# Substitutions in a nanobody against a viral acyltransferase

The target was an acyl-CoA N-acyltransferase from Autolykiviridae, possibly a single domain of it: MIGLIPWSDKAEAGLIVSAGADMAIIREQVENGIAQLWQYSADTGGGYIVTRIDQAGSGPELVIVLGEGRGLHDVVPQFIEAAQSLNIKSIRTHVKRQGLIRMYARHGFEVDEYVLRWK

The starting binder was a nanobody (VHH): EVQLVESGGGLVQPGGSLRLSCAASGRTDGLLMDGWFRQAPGKGRELVASILGASGSTYYPDSVEGRFTISRDNAKRMVYLQMNSLRAEDTAVYYCAAVLANVELPFKVYWGQGTQVTVSS

Predicted complex (target, then binder):
Amino acid sequence: MIGLIPWSDKAEAGLIVSAGADMAIIREQVENGIAQLWQYSADTGGGYIVTRIDQAGSGPELVIVLGEGRGLHDVVPQFIEAAQSLNIKSIRTHVKRQGLIRMYARHGFEVDEYVLRWK
Amino acid sequence: EVQLVESGGGLVQPGGSLRLSCAASGRTDGLLMDGWFRQAPGKGRELVASILGASGSTYYPDSVEGRFTISRDNAKRMVYLQMNSLRAEDTAVYYCAAVLANVELPFKVYWGQGTQVTVSS
């Protein structure tokens, strides 16, 4: 089960680990309609996903901005199917954790690039 | 639900122009993207223009860049495709599409019925 929901304090709490320092930016994008907030339930639990569509160099791309909660792997196929129905050629996600890289790899995602940051 | 109706197709000479219109009716809450697609005989449907719902950012593939322009009038619930400098290879059925966030599925695409564009001398 997956559903579009408005931003709320509950959803914010459920995304606190994945959003981290970017929380305010992500909230603004959802509230402005640039991004979409989804609540999901799966057999092993539930959580939240934030997505948006970007105009990439090769056309529209679905971005999985964040995903947090149990059973995320059970709902990733629905976003793949949705992208395919849109004739979107690629899905991008930015992940900070090795466990998520392995999870997405099971769905056919491959590492594309690394982010380097000077501080 | 959402219904999309295209208009403005027809027969035109190479180098000519046409403007396609797409009228939307029904509920359009959660609009993510509008697009124009085309399908030539024996080929798959290809994207020729898209415009994002919130930001208004546009995309065009190289084959039409500089010749086609997508625009949207939210008040009239219309999406347009201005096609200039038409070529024989632009001959196709053109479809508008709207992508909406959906309660039960992440996204749902609505298609128009298509309008024929024929470019020939």

The target site combined strand residues (Ile2, Leu4, Gln36, Trp38, Ile53, Gln55, Pro60, Leu62), a helical face (Gln78, Phe79, Ala82, Leu86) and neighboring loops. Numbering runs sequentially along each chain, not by an antibody scheme. All structures and changes in binding here were computed, not measured. Each variant was made from the best design so far, the incumbent, and compared with it.

## L32Y and V103F

Binder Leu32 in CDR1 rested against target Gln36 and Ile53, while Val103 in CDR3 grazed target Ile2, Gly3 and Leu4. L32Y with V103F was predicted to reduce affinity sharply. No reliable pose emerged. The added aromatic bulk may not have fitted, though neither substitution was isolated.

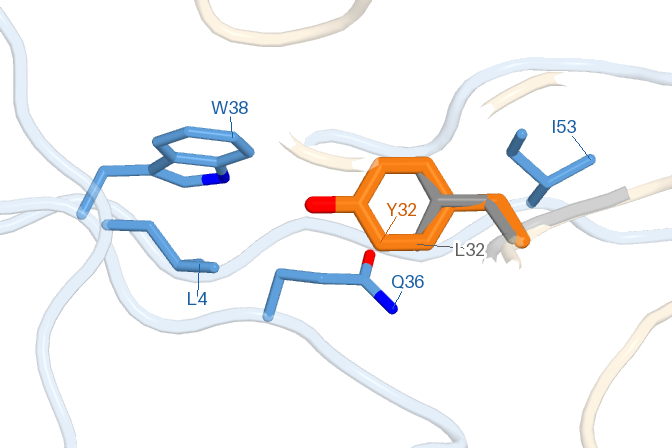
L32Y near target Leu4, Gln36, Trp38 and Ile53, with the old side chain gray, the new one orange and target residues blue. These views use one predicted model apiece and draw its polar contacts as dashes; the text goes by what most predictions agree on, which may be fewer bonds.

## E104G

Binder Glu104 in CDR3 only brushed target Ile2. One would expect the E104G variant to bind about as tightly as the incumbent, which was retained. Gly104 formed a backbone-to-backbone hydrogen bond with target Ile2. The acidic side chain apparently contributed little.

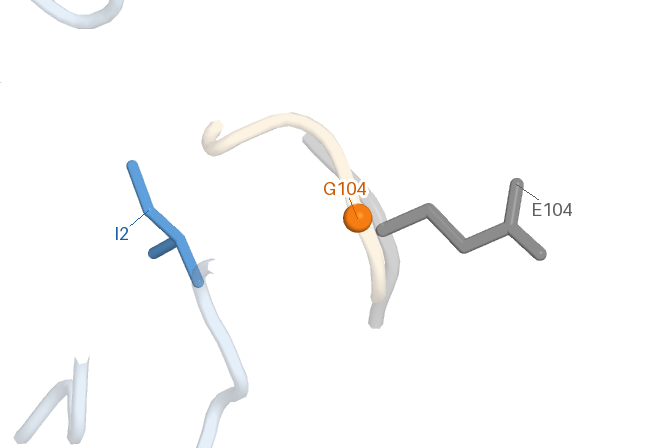
E104G beside target Ile2.

## N102D and F107A

In CDR3, Asn102 skimmed target Trp38, and binder Phe107 lay against target Trp38, Leu62, Ala82 and Leu86. Grafting N102D and F107A onto the incumbent loosened its modelled grip. Asp102 remained peripheral, while Ala107 reached only target Leu86. Removing a ring from this hydrophobic patch was the likelier cause, although the new charge may have contributed.

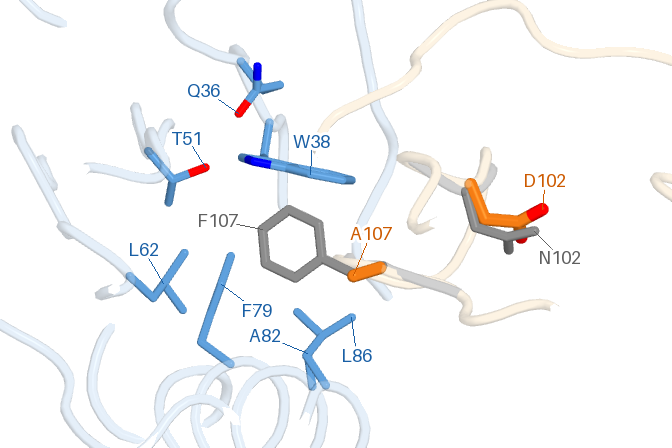
F107A and N102D with target Trp38, Leu62, Phe79, Ala82 and Leu86.

## A101L and P106R

Binder Ala101 in CDR3 touched target Leu4, and binder Pro106 sat against target Trp38, Gln78, Phe79 and Ala82. Judged against the incumbent, A101L with P106R conferred greatly diminished predicted binding. The complex could not be placed with confidence. Arginine's charge may have suited this largely nonpolar patch poorly, or leucine may have crowded its neighbors.

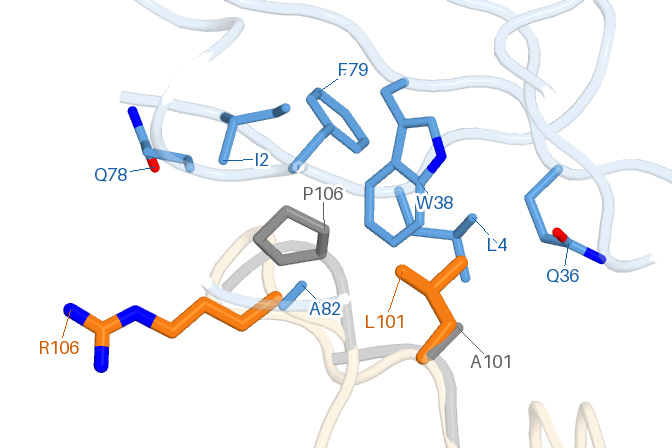
P106R and A101L, laid onto the earlier pose, near target Leu4, Trp38, Phe79 and Ala82.

## L52R and S57I

In CDR2, Leu52 covered target Ile53, Asp54 and Gln55, and binder Ser57 hydrogen-bonded through its backbone to that glutamine. Applied together, L52R and S57I were predicted to be highly detrimental to binding. The pose became uncertain. Either a charge at 52 or a branched side chain at 57 could have disturbed the fit along the target strand.

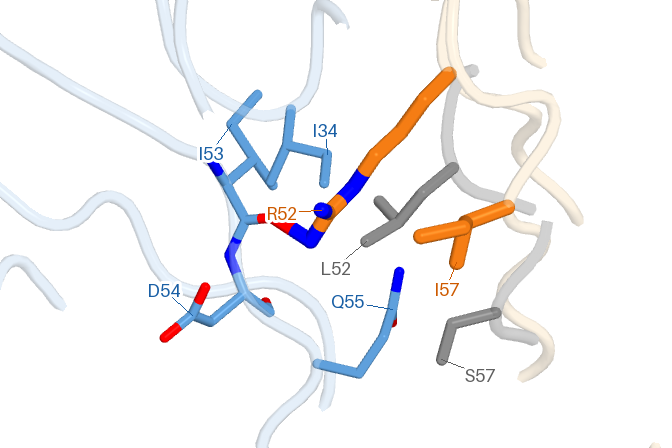
L52R and S57I near target Ile34, Ile53, Asp54 and Gln55.

## L32P and P106K

Binder Leu32 contacted target Gln36 and Ile53, and binder Pro106 lay between target Trp38 and the helix. Per the model, L32P with P106K probably impaired recognition severely. No convincing complex formed. Proline could have distorted CDR1, and lysine, like arginine, brought charge toward a hydrophobic surface.

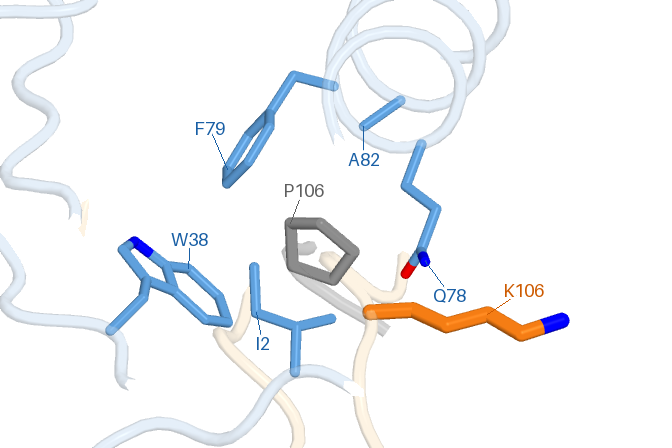
P106K among target Ile2, Trp38, Gln78, Phe79 and Ala82.

## D34N and E104N

Binder Asp34 in CDR1 had no consistent target contact, and binder Glu104 grazed target Ile2. D34N with E104N was predicted to roughly preserve affinity, so the incumbent stayed. Both asparagines remained as uninvolved as the acids they replaced. Binder Val103 gained a backbone hydrogen bond with target Leu4, while binder Ala54 and Pro106 lost target Gly33 and Gln78, respectively. Neither negative charge seemed essential.

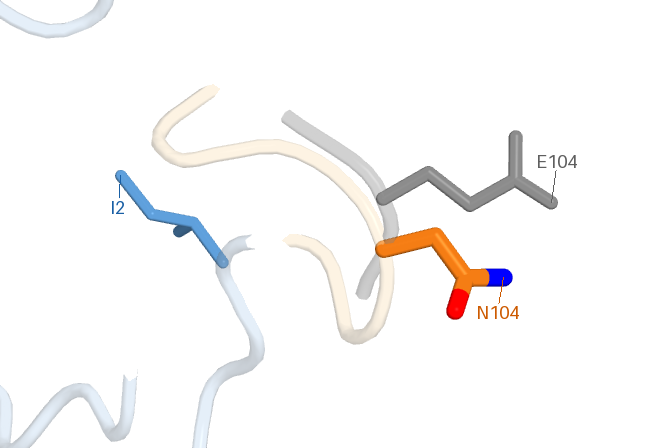
E104N next to target Ile2.

## Y59Q

Binder Tyr59 in CDR2 lay across target Gln55, Ser58, Gly59 and Pro60 and hydrogen-bonded to the Ser58 backbone. One would expect the Y59Q variant to bind far more weakly than the incumbent. It yielded no dependable pose. Glutamine can hydrogen-bond too, so this single substitution suggested that the target loop needed tyrosine's broad ring or its reach.

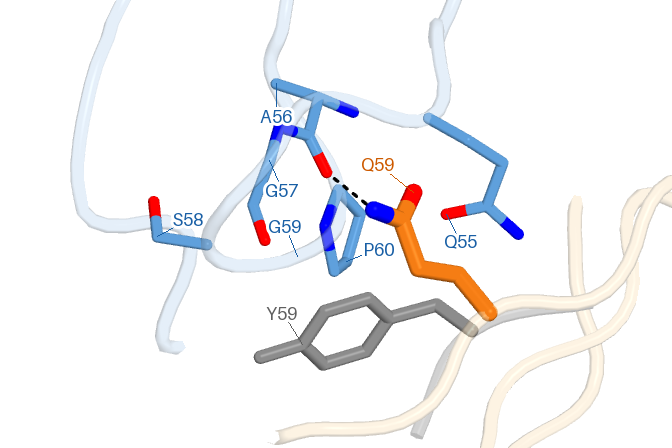
Y59Q against the target segment from Gln55 to Pro60.

## L52N and E104G

Binder Leu52 ran along target Ile53 through Gln55, while binder Glu104 just reached target Ile2. Adding L52N and E104G to the incumbent greatly loosened its predicted grip, leaving no trustworthy pose. Since E104G alone had been neutral, L52N was the likely culprit. Asparagine approaches leucine in size but offers target Ile53 little nonpolar surface.

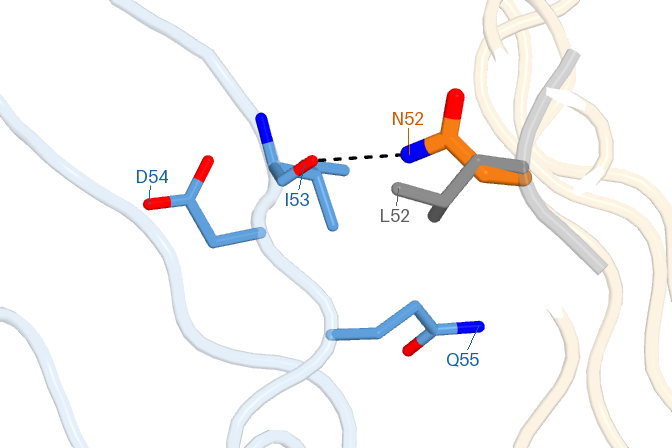
L52N beside target Ile53, Asp54 and Gln55.

## L32W and Y59D

Binder Leu32 met target Gln36 and Ile53, and binder Tyr59 covered the target loop around Ser58. Relative to the incumbent, L32W with Y59D conferred much poorer computed binding. No clear binding mode remained. Losing the tyrosine could have sufficed, as with Y59Q, so tryptophan's own effect was unknown.

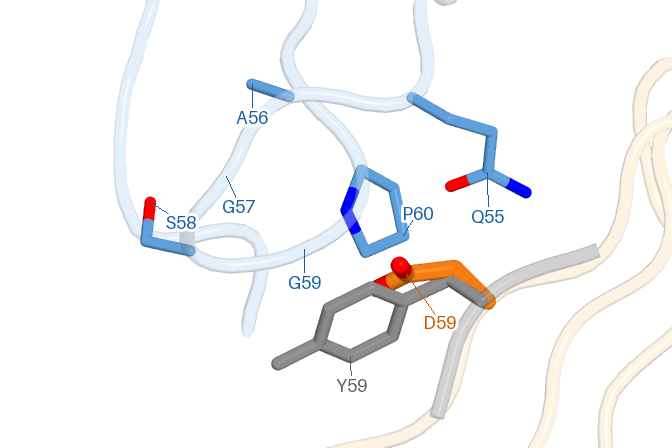
Y59D alongside target Gln55 through Pro60.

## L32V and V103N

Binder Leu32 leaned on target Gln36 and Ile53, and binder Val103 skimmed target Ile2 through Leu4. L32V with V103N was predicted to be beneficial for binding, and this variant became the incumbent. Val32 kept target Ile53, while binder Asn103 lightly touched target Ile2 and Leu4. These contacts did not explain the gain, and neither substitution could be credited alone.

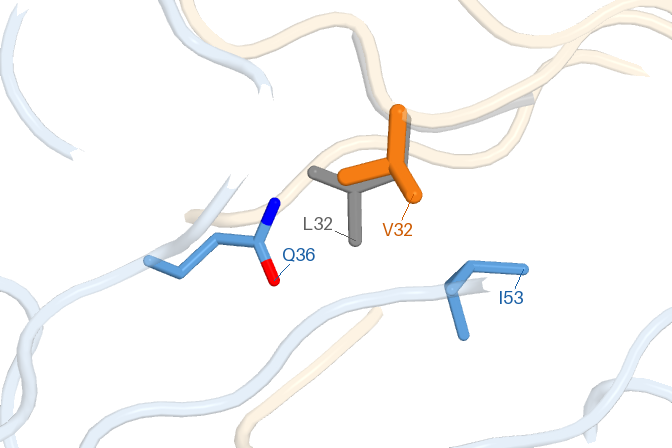
L32V with target Gln36 and Ile53.

## P106F

In the new incumbent, Pro106 contacted target Trp38, Phe79 and Ala82. Per the model, P106F probably enhanced recognition, and it was carried forward. Phe106 kept those partners and added target Ile2 and Gln78. Binder Phe107 gained target Phe79, although binder Leu52 and Ala101 lost target Asp54 and Leu4, respectively. A large, uncharged ring plausibly filled this aromatic patch better than proline.

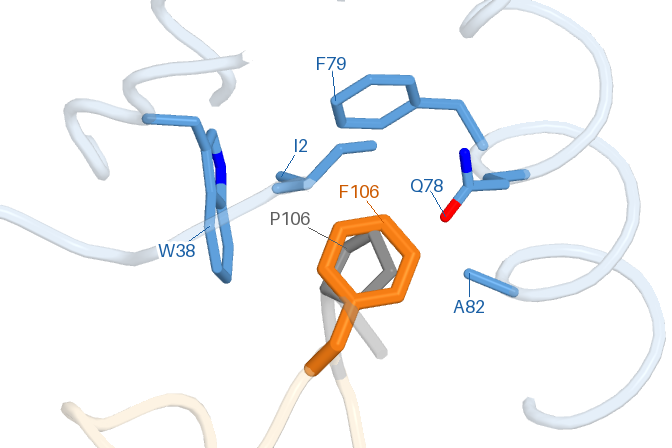
P106F amid target Ile2, Trp38, Gln78, Phe79 and Ala82.

## L52W

Binder Leu52 now rested on target Ile53 and Gln55. Compared with the incumbent, L52W was predicted to reduce affinity drastically. No reliable pose was found. Taken with the arginine and asparagine variants, this suggested that the position needed moderate size as well as hydrophobicity.

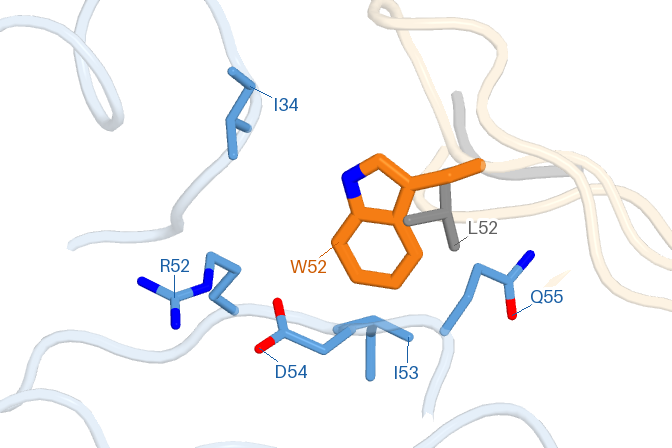
L52W, laid onto the earlier pose, near target Ile34 and Arg52 through Gln55.

## L105V and F106P

Binder Leu105 in CDR3 brushed target Trp38, while binder Phe106 engaged target Ile2, Trp38, Gln78, Phe79 and Ala82. One would expect the variant with L105V and F106P to bind more weakly than the incumbent. Val105 kept its light contact, but Pro106 lost target Ile2, and binder Phe107 and Phe37 lost target Phe79 and Asn87, respectively. New contacts from binder Ala101 and Asn103 to target Leu4 apparently did not compensate. The result fitted a reversal of the P106F gain.

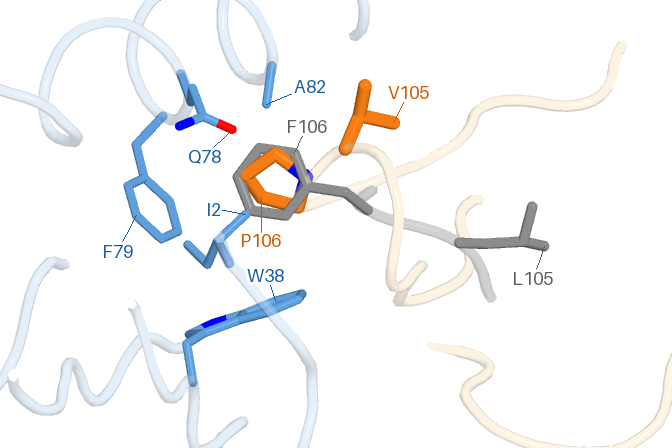
F106P and L105V with target Ile2, Trp38, Gln78, Phe79 and Ala82.

## V99L and E104G

Binder Val99 in CDR3 touched target Leu86, and binder Glu104 by now had no stable contact. Grafting V99L and E104G onto the incumbent improved its modelled grip, and both were kept.

Leu99 bridged target Ile53 and Leu86. Binder Gly104 and Leu105 formed backbone-to-backbone hydrogen bonds with target Leu4, which binder Ala101 touched again, while binder Phe107 lost target Gln36 and Leu86. Leucine's reach and glycine's flexibility may both have helped. E104G had been neutral alone, but in a different background, so the credit could not be divided.

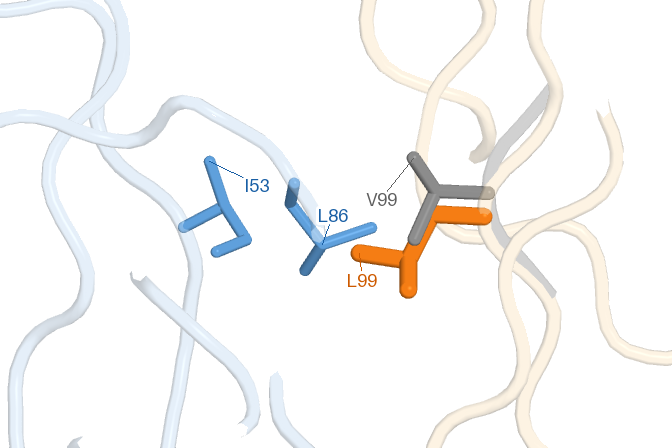
V99L with target Ile53 and Leu86.

## N103S and L105T

Binder Asn103 grazed target Leu4, Ile5 and Pro6, and the backbone of binder Leu105 bonded to target Leu4. Judged against the incumbent, N103S with L105T conferred diminished predicted binding. Ser103 hydrogen-bonded to the target Leu4 backbone, but binder Thr105 lost its bond and binder Gly104 switched to target Ile2. Both CDR3 phenylalanines also changed some partners. The loop seemed to have slipped into a less favorable alignment.

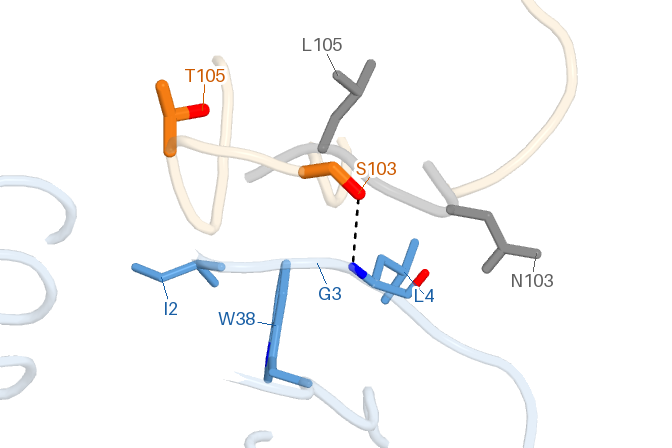
N103S and L105T near target Ile2, Gly3, Leu4 and Trp38, with the old binder laid onto the new pose.

## S50L and F107L

Binder Ser50 in CDR2 hydrogen-bonded to target Gln55 through both backbone and side chain. Binder Phe107 sat against target Trp38, Leu62, Phe79 and Ala82. Together, S50L and F107L were predicted to be strongly detrimental to binding. No credible pose remained. Losing either the hydroxyl or the aromatic ring could have been responsible.

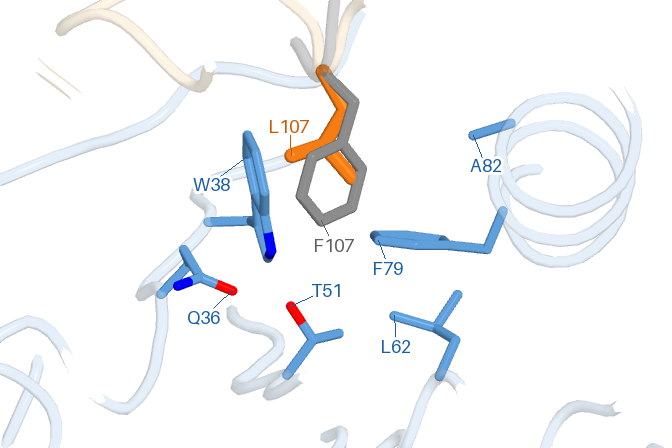
F107L, laid onto the earlier pose, near target Trp38, Leu62, Phe79 and Ala82.

## G104Y and L105I

Binder Gly104 and Leu105 both paired with the backbone of target Leu4. Per the model, G104Y with L105I probably impaired recognition severely. Those hydrogen bonds disappeared: Tyr104 found no lasting partner, and Ile105 only grazed target Trp38. Binder Ala101 also lost target Leu4, while binder Phe107 gained target Gln36. Replacing glycine or adding a beta-branched residue may have disfavored the loop shape needed for pairing.

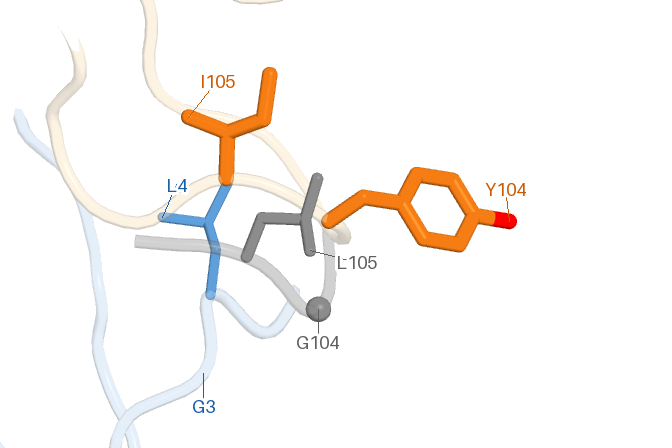
L105I and G104Y beside target Gly3 and Leu4.

## What this target wants from a binder

The best design carried L32V, V99L, V103N, E104G and P106F. It had a confidently modelled interface and was predicted to bind far better than the start.

Its sequence was: EVQLVESGGGLVQPGGSLRLSCAASGRTDGLVMDGWFRQAPGKGRELVASILGASGSTYYPDSVEGRFTISRDNAKRMVYLQMNSLRAEDTAVYYCAALLANNGLFFKVYWGQGTQVTVSS

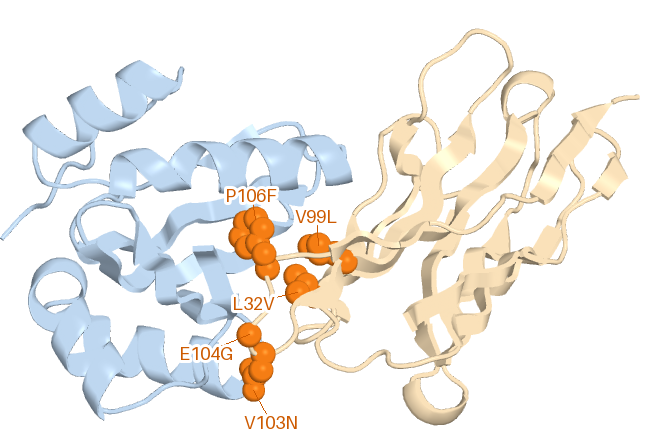
The final complex, with the target pale blue, the binder pale orange and side chains that differ from the start as orange spheres.

The predictions favored phenylalanines at binder positions 106 and 107, against target Trp38 and the helix bearing Phe79 and Ala82. They also favored binder Leu99, spanning target Ile53 and Leu86, together with binder Gly104 and Leu105 pairing with the target Leu4 backbone. Binder Val32 and Asn103 were supported only as a pair.

In CDR2, the predictions favored the original residues: a small hydrogen-bonding Ser50 for target Gln55, a medium-sized nonpolar Leu52 for target Ile53, and an aromatic Tyr59 for the target loop around Ser58.

The clearest things they disfavored in the binder were tryptophan at 52 and glutamine at 59. On evidence from paired substitutions only, they also argued against polar residues at 52, positive charge at 106, smaller side chains at 107, aromatics or proline at 32, beta-branching at 105, and bulky hydrophobic replacements for Ser50 or Gly104.